Substitutions in a minibinder against a bacterial type 11 methyltransferase

The starting design is a 72-residue, three-helix minibinder that lays its first helix across a largely hydrophobic surface of a bacterial type 11 methyltransferase. All structures and outcomes here come from computation, not experiment.

Target: MNLLQEDNTIKQYYEDIAFNYDRSRFANSYGQYIDSQERLILSDWLPSYDHSILDLACGTGRFLDFATTGLDASKNMITVAQKKYPNKQLIEASATSIPLPNESYDAVFTLHLFMHLTPETINTIIDECVGAARRRHRILRPGGMLIFDIPSAFRRKLLRYKPENWHGATSFFIQDIKNLSNSQKWQLADLKGIAFCPVHRLPSSMRPLFIPIDNFLCRSFCRVFSSYYMVKLIKQ

Starting design: SISPDELERLIAFESDLLPIVDKYNKKYDDYEDSPDFSYADWLKNFAKEYMPNYKPYLKEYLKSPFGKKDLN

Here is the predicted structure of the unmutated complex.
Amino acid sequence: MNLLQEDNTIKQYYEDIAFNYDRSRFANSYGQYIDSQERLILSDWLPSYDHSILDLACGTGRFLDFATTGLDASKNMITVAQKKYPNKQLIEASATSIPLPNESYDAVFTLHLFMHLTPETINTIIDECVGAARRRHRILRPGGMLIFDIPSAFRRKLLRYKPENWHGATSFFIQDIKNLSNSQKWQLADLKGIAFCPVHRLPSSMRPLFIPIDNFLCRSFCRVFSSYYMVKLIKQ
Amino acid sequence: SISPDELERLIAFESDLLPIVDKYNKKYDDYEDSPDFSYADWLKNFAKEYMPNYKPYLKEYLKSPFGKKDLN
Repeated sequence: MNLLQEDNTIKQYYEDIAFNYDRSRFANSYGQYIDSQERLILSDWLPSYDHSILDLACGTGRFLDFATTGLDASKNMITVAQKKYPNKQLIEASATSIPLPNESYDAVFTLHLFMHLTPETINTIIDECVGAARRRHRILRPGGMLIFDIPSAFRRKLLRYKPENWHGATSFFIQDIKNLSNSQKWQLADLKGIAFCPVHRLPSSMRPLFIPIDNFLCRSFCRVFSSYYMVKLIKQ
Repeated sequence: SISPDELERLIAFESDLLPIVDKYNKKYDDYEDSPDFSYADWLKNFAKEYMPNYKPYLKEYLKSPFGKKDLN
């Protein structure tokens, strides 16, 4: 699937579900747990005060509290997000061709996007954030950060998970993440796990006891077994 | 933050575990339709084989500055 065809397929899927997305995706305890863990890591990693932060593929705005700008290819998603955040800058555009000035952002984060994309499209988006050998500097300032998540290929292999179609089909081994970071343009600064333990399947009264354990395991050698990786890259 | 040494140790750990995962996935494929197959037994056997490969990495991780930092 080429970049244009992939963009159109993904755009149309999210256009079709935009107005029910929050109910369909995040009404269950698994999604809520993942969300809470992602928010903890974003709070830890993102710069505060006097900085520009882009939520790339912001969807309905689930993480826009962390950003000054949101971008999504789906007009319907932007419409939903703008109602939640009337005063934020929201842009309808493809992540593969970001209509923002070079070196204008301190951080870019994109969550729950890369899992839907081919490695080629992922590399194109990273080039839009950092800059490719054939292109000058792009969105991020030198020293700026790119944060993304990706399902663990190791965990999917261990659990014999088989995606049914393109939706959510992409996952990385830690080696793949290192290979991605071997560019001279940026450095891997951090890698944390999310959802090692099935905390969402525990009785609600037990969850506060196991959340700190899960956080510890996701930051230890056991992160190899985590459901997702959160990755921080620093532009050189 | 993650150091290059810690990243290399994580990749080595992942690499050491992959043949074990492949071995158990192959066993699962061979016995999937068996009336005696139990997914719980499959997971238990994987965990038993995995534990010797895990302990050395955990010990080394806990000695490192980043392992101690993560505990605190």

Binder helix 1 rests on target F154, I174, F221, V224 and F225, and its acidic residues pair with target K157, R160 and K178. The binder's N-terminus meets a target strand at A189 and D190. Helix 2 touches target L158 and F221, and helix 3 reaches target F216. Each variant is made from, and compared with, the best design so far, called the incumbent. Residues belong to the binder unless marked as the target's.

1. Q: What does R9F, in helix 1, do? A: It is favored by the calculation and is carried forward. Both side chains lie against target F221, but an aromatic ring probably suits that nonpolar neighbor better than a charged arginine does. L10 also gains contact with target I174.

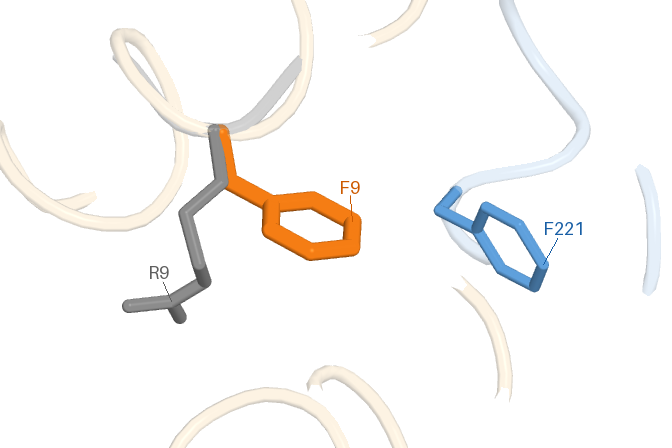
R9F beside target F221, with the old side chain gray, the new one orange and the target blue. The close-ups each come from a single predicted structure, whose polar contacts are dashed; only those that persist from model to model count as bonds in the text.

2. Q: How does E6Q/E14Y, in helix 1, fare? A: The calculation strongly disfavors it, and the incumbent stays. E6 forms a salt bridge with target R223, while E14 sits against target F173, I174 and V224 and hydrogen-bonds to the backbone of target I174 and Q175. The variant has no reliable pose, so its contacts are unknown. Tyrosine plausibly cannot replace a carboxylate that accepts hydrogen bonds at the start of a target helix.

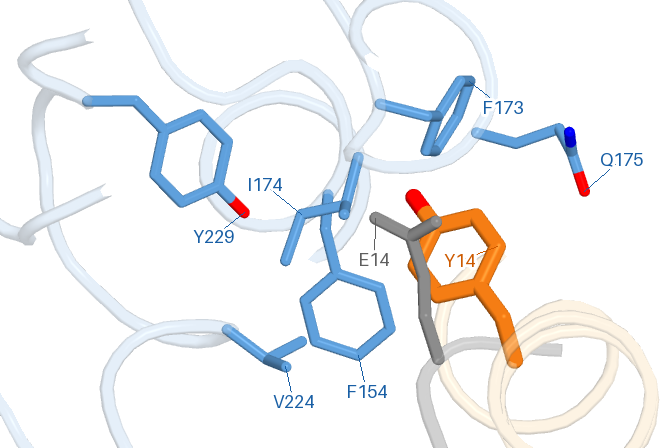
E14Y laid onto the incumbent's pose, near target F173, I174 and Q175.

3. Q: What follows from E14H/L17V, also in helix 1? A: A large reduction in affinity is expected, and neither substitution is kept. The binder cannot be placed with confidence. Histidine may miss the backbone bonds of E14, and valine may fall short of target F154 and F225, which L17 touches. The two effects cannot be separated.

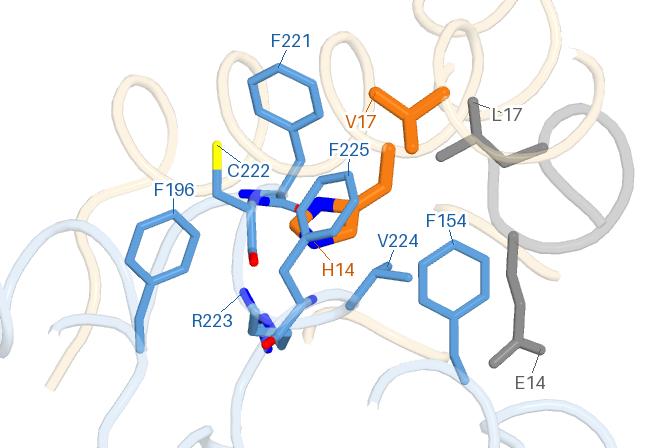
E14H/L17V laid onto the incumbent's pose, with target F154, V224 and F225.

4. Q: How does I2K, in the N-terminal loop, compare? A: It is disfavored by the calculation and dropped. Lysine retains the main-chain hydrogen bond to target A189 and contact with target D190, but loses target L188 and brings a positive charge near target R223. Repulsion and poorer packing are likely causes. S1 also loses its bond to target D190, and L10 its contact with target I174.

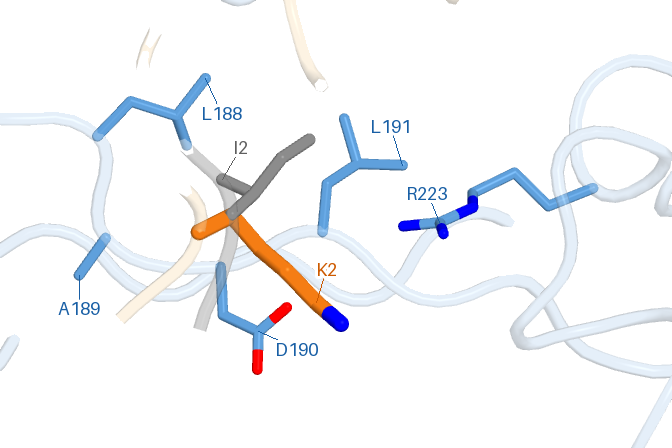
I2K beside target L188, A189, D190 and R223.

5. Q: What about Y28E/Y61H, spanning helices 1 and 2? A: This pair is expected to reduce affinity, so the incumbent stands. E28 keeps the tyrosine's contact with target R160 and adds a salt bridge to it. H61 still touches target F221 but no longer target S220, and the bridge from E6 to target R223 disappears. The losses seem to outweigh the new charge pair, though neither substitution is tested alone.

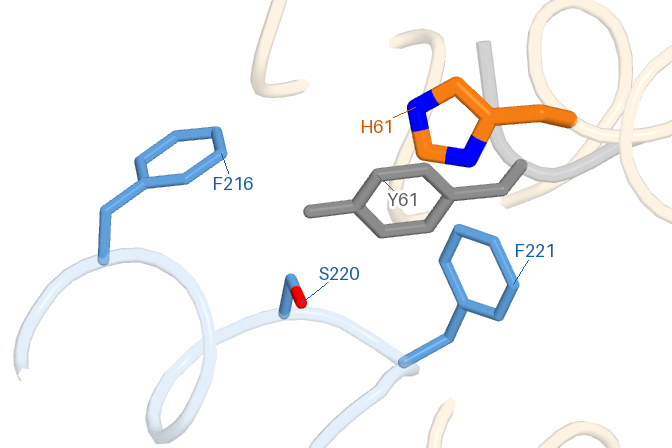
Y61H with target F216, S220 and F221.

6. Q: What is the effect of S1R/E6K, near the N-terminus? A: Predicted affinity is about unchanged, and the pair is not adopted. R1 bonds to target D190 through its backbone, as serine does. K6 puts a like charge beside target R223, but D70 takes over the salt bridge, which may compensate. L10 loses contact with target I174. An acid at position 6 appears dispensable here.

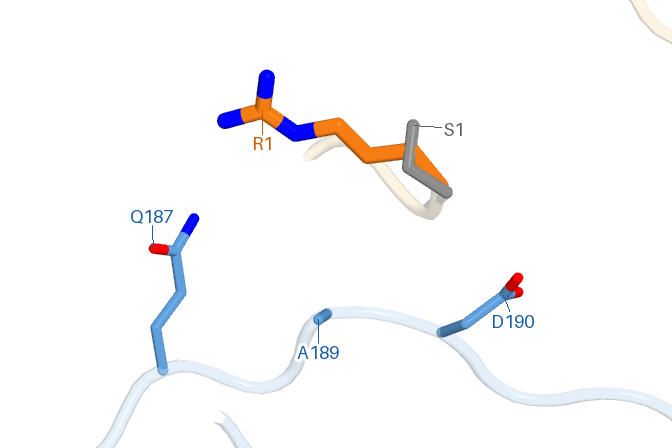
S1R near target Q187, A189 and D190.

7. Q: Where does E6Q/E14V rank? A: It is heavily disfavored by the calculation and set aside. No dependable pose emerges. Valine is nonpolar and cannot make the side-chain hydrogen bonds that E14 forms with target I174 and Q175. Because position 6 tolerates charge reversal in variant 6, E14V is the likelier cause.

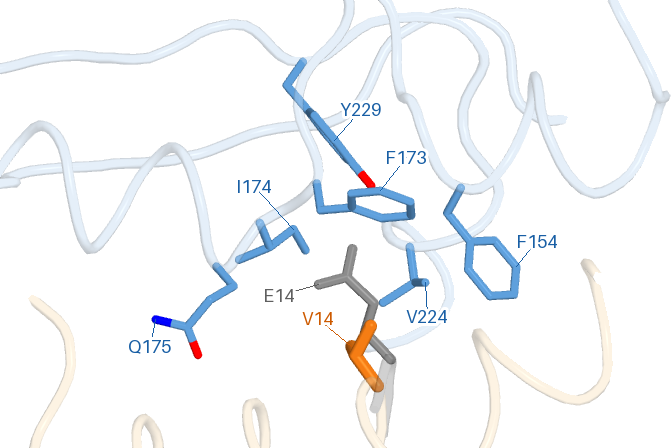
E14V laid onto the incumbent's pose, near target I174, Q175 and V224.

8. Q: What happens with E14V/Y50F? A: Affinity is expected to fall sharply, and the incumbent remains. The binder's placement is again uncertain. Y50, in helix 2, has no consistent target contact in the incumbent, and phenylalanine removes only its hydroxyl. That points once more to the loss of E14.

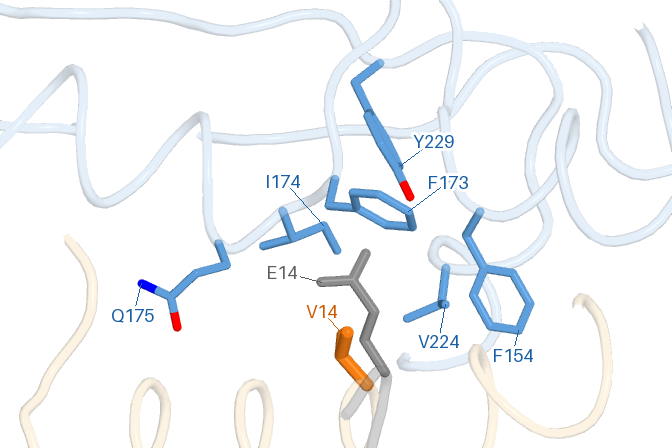
E14V overlaid on the incumbent's pose, with target F173, I174 and Q175.

9. Q: How does S1H fare alone? A: The calculation has no real preference, so serine stays. The backbone hydrogen bond to target D190 gives way to glancing contact with target A189 and D190, suggesting that this terminal bond contributes little.

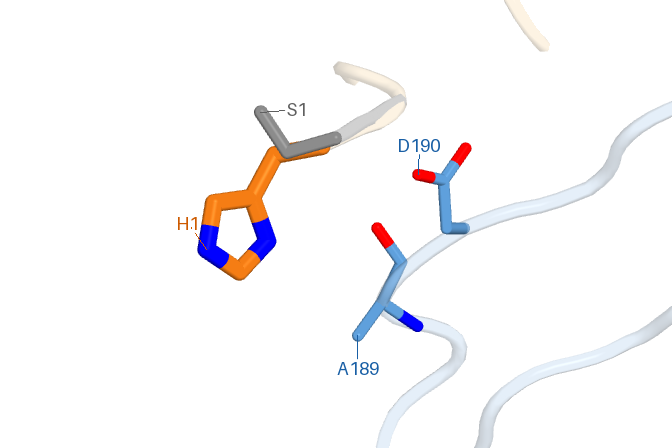
S1H beside target A189 and D190.

10. Q: What does F46R/Y54F, in helix 2, do? A: It is strongly favored by the calculation and becomes the incumbent. F46 only grazes target L158, whereas R46 lies against it and hydrogen-bonds to its backbone. Arginine's long stem and polar tip seem well suited to this double role. F54 keeps the tyrosine's contact with target F221. Elsewhere, L10 gains target V224 and W42 gains target R160, while L18 loses target K157 and E32 loses its bridge to target R160. R46 shows the clearer local change, but the credit belongs to the pair.

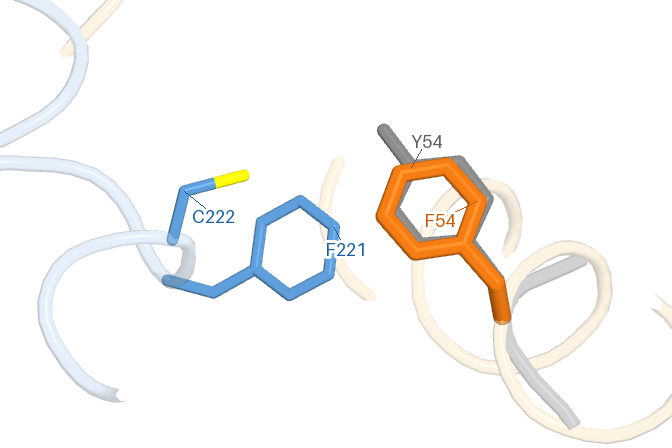
Y54F with target F221 and C222.

11. Q: How does R46G/L71V, in helices 2 and 3, compare? A: Reduced affinity is expected, and the variant is dropped. Glycine gives up both the packing and the hydrogen bond at target L158, and may loosen the helix. The shorter V71 no longer holds contact with target F216. Either loss could matter, and L18 regaining target K157 apparently does not make up for them.

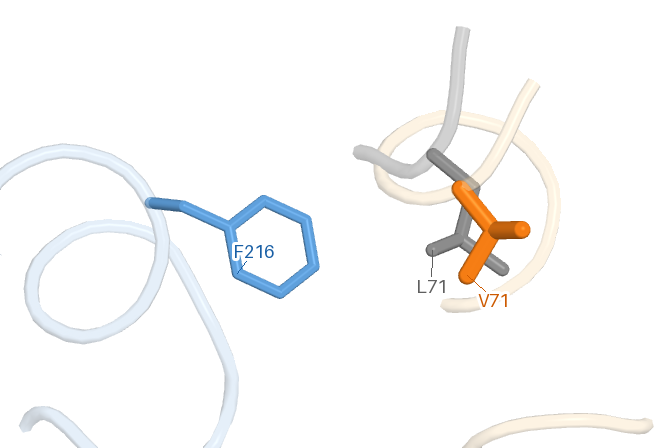
L71V near target F216.

12. Q: What comes of Y50I/N53V, in helix 2? A: The pair is expected to enhance affinity, and both substitutions are carried forward. Y50 touches target L158 at this stage, yet neither I50 nor either residue at 53 has a lasting target contact, so direct contacts do not explain the gain. The effect may be indirect, since N25 adds a hydrogen bond to target R160 and F54 reaches target F225.

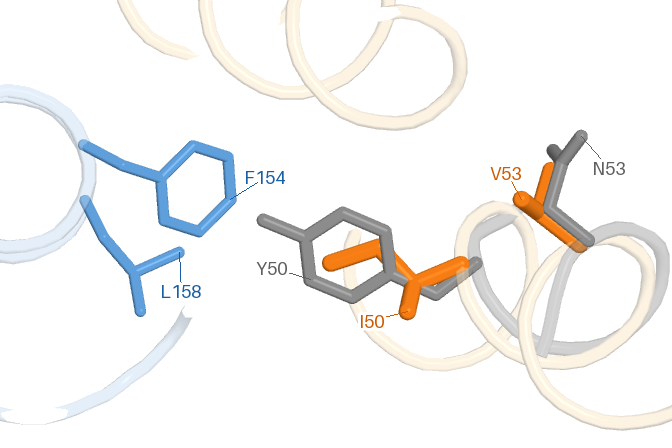
Y50I/N53V with target F154 and L158.

13. Q: How is E14Y/Y61V judged? A: The calculation disfavors it by a wide margin, leaving the incumbent in place. It yields no trustworthy pose. Valine removes the ring that meets target S220 and F221, while tyrosine removes the carboxylate that bonds to the target backbone. The latter loss is shared with the other variants that lack a clear pose.

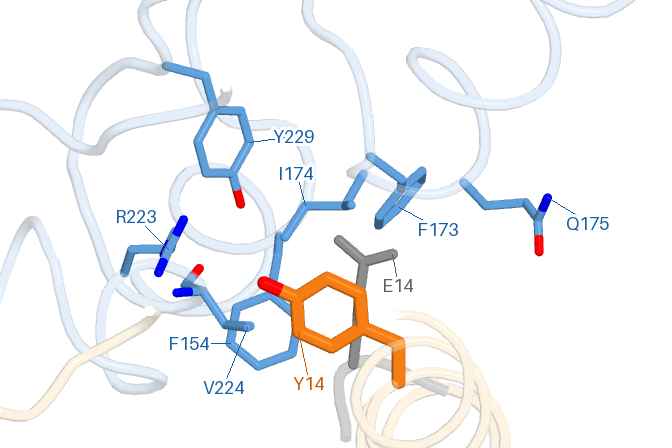
E14Y laid onto the incumbent's pose, near target F173, I174, Q175 and V224.

14. Q: What is the result of L10D/I11V, in helix 1? A: Little change in affinity is expected, and the pair is not kept. D10 still touches target I174 but trades leucine's packing against target F221 and R223 for a salt bridge to that arginine. V11 preserves the contacts with target I174, Q175 and K178. I2 gains target L191 and F54 loses target F225, so gains and losses may roughly cancel.

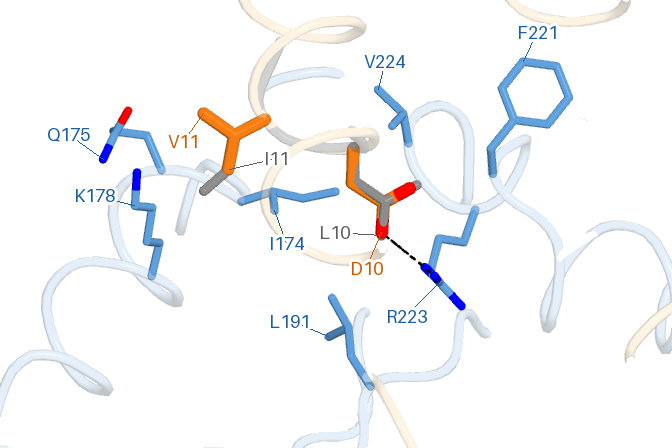
L10D/I11V among target I174, K178, F221 and R223.

15. Q: And S1H/L10D? A: This combination is disfavored by the calculation and discarded. H1 keeps the backbone bond to target D190 and adds a hydrogen bond to target A189. D10 again bridges to target R223, but now loses target I174 as well as target F221. N25 loses its hydrogen bonds to target R160, and W42 its contact there. These wider losses may explain the difference from variants 9 and 14.

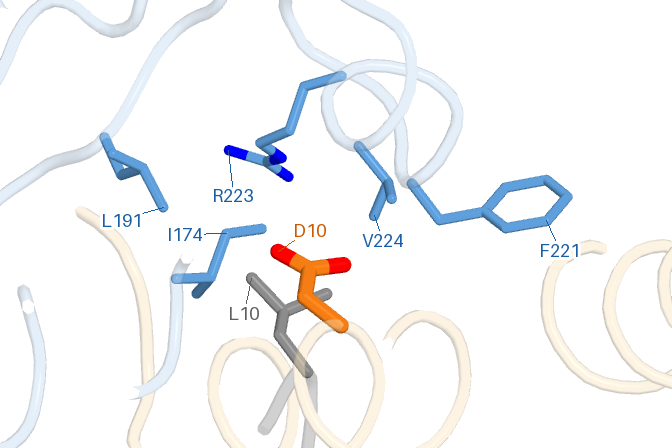
L10D with target I174, F221 and R223.

16. Q: What does S1A do? A: It is neither favored nor disfavored by the calculation, and the incumbent is retained. Alanine makes the same backbone hydrogen bond to target D190, which needs no serine hydroxyl.

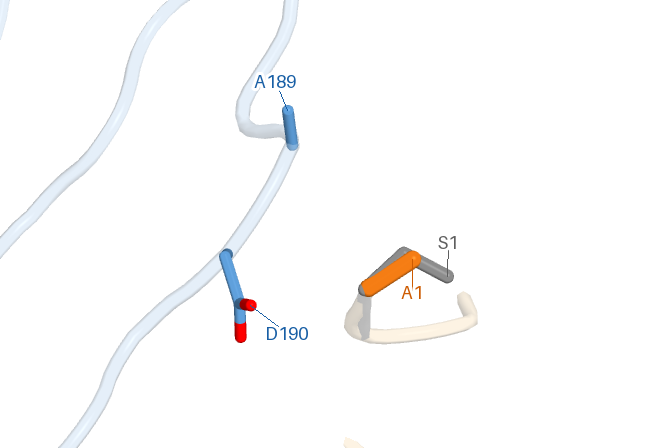
S1A beside target A189 and D190.

The best design overall is variant 12, which carries R9F/F46R/Y50I/N53V/Y54F. The calculation strongly favors it over the start, and its interface is predicted with confidence.

Final design: SISPDELEFLIAFESDLLPIVDKYNKKYDDYEDSPDFSYADWLKNRAKEIMPVFKPYLKEYLKSPFGKKDLN

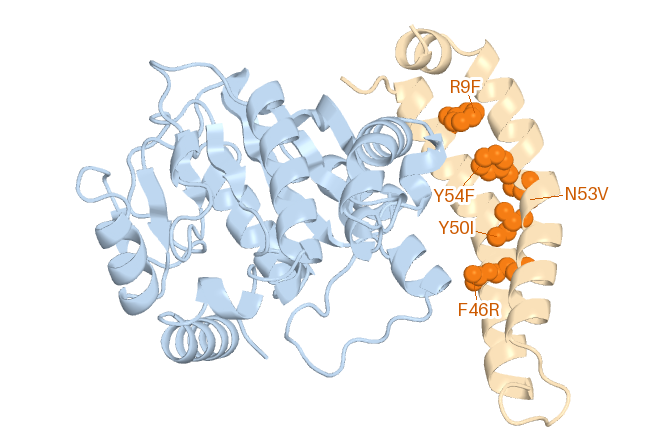
The final complex, with the target pale blue, the binder pale orange and side chains that differ from the start as orange spheres.

Against this target, the predictions most consistently favor glutamate at binder position 14, bonded to the backbone of target I174 and Q175. Every variant with tyrosine, histidine or valine there is strongly disfavored, although each carries a second substitution. Around that anchor, the favored designs keep a nonpolar helix face, with F9, L10 and F13 on target F221, and L17, L18 and V21 on target F154. E8, D22 and D29 pair with target K178, K157 and R160, respectively, though these acids are never varied.

In helix 2, the predictions favor arginine at 46, reaching target L158, together with phenylalanine at 54, and the aliphatic pair I50 and V53. Positions 1 and 6 appear tolerant, and valine can serve at 11. Aspartate at 10 brings no predicted gain in either pairing. The predictions argue against lysine at 2, near target R223, and, on the evidence of paired substitutions only, against shrinking R46, Y61 or L71.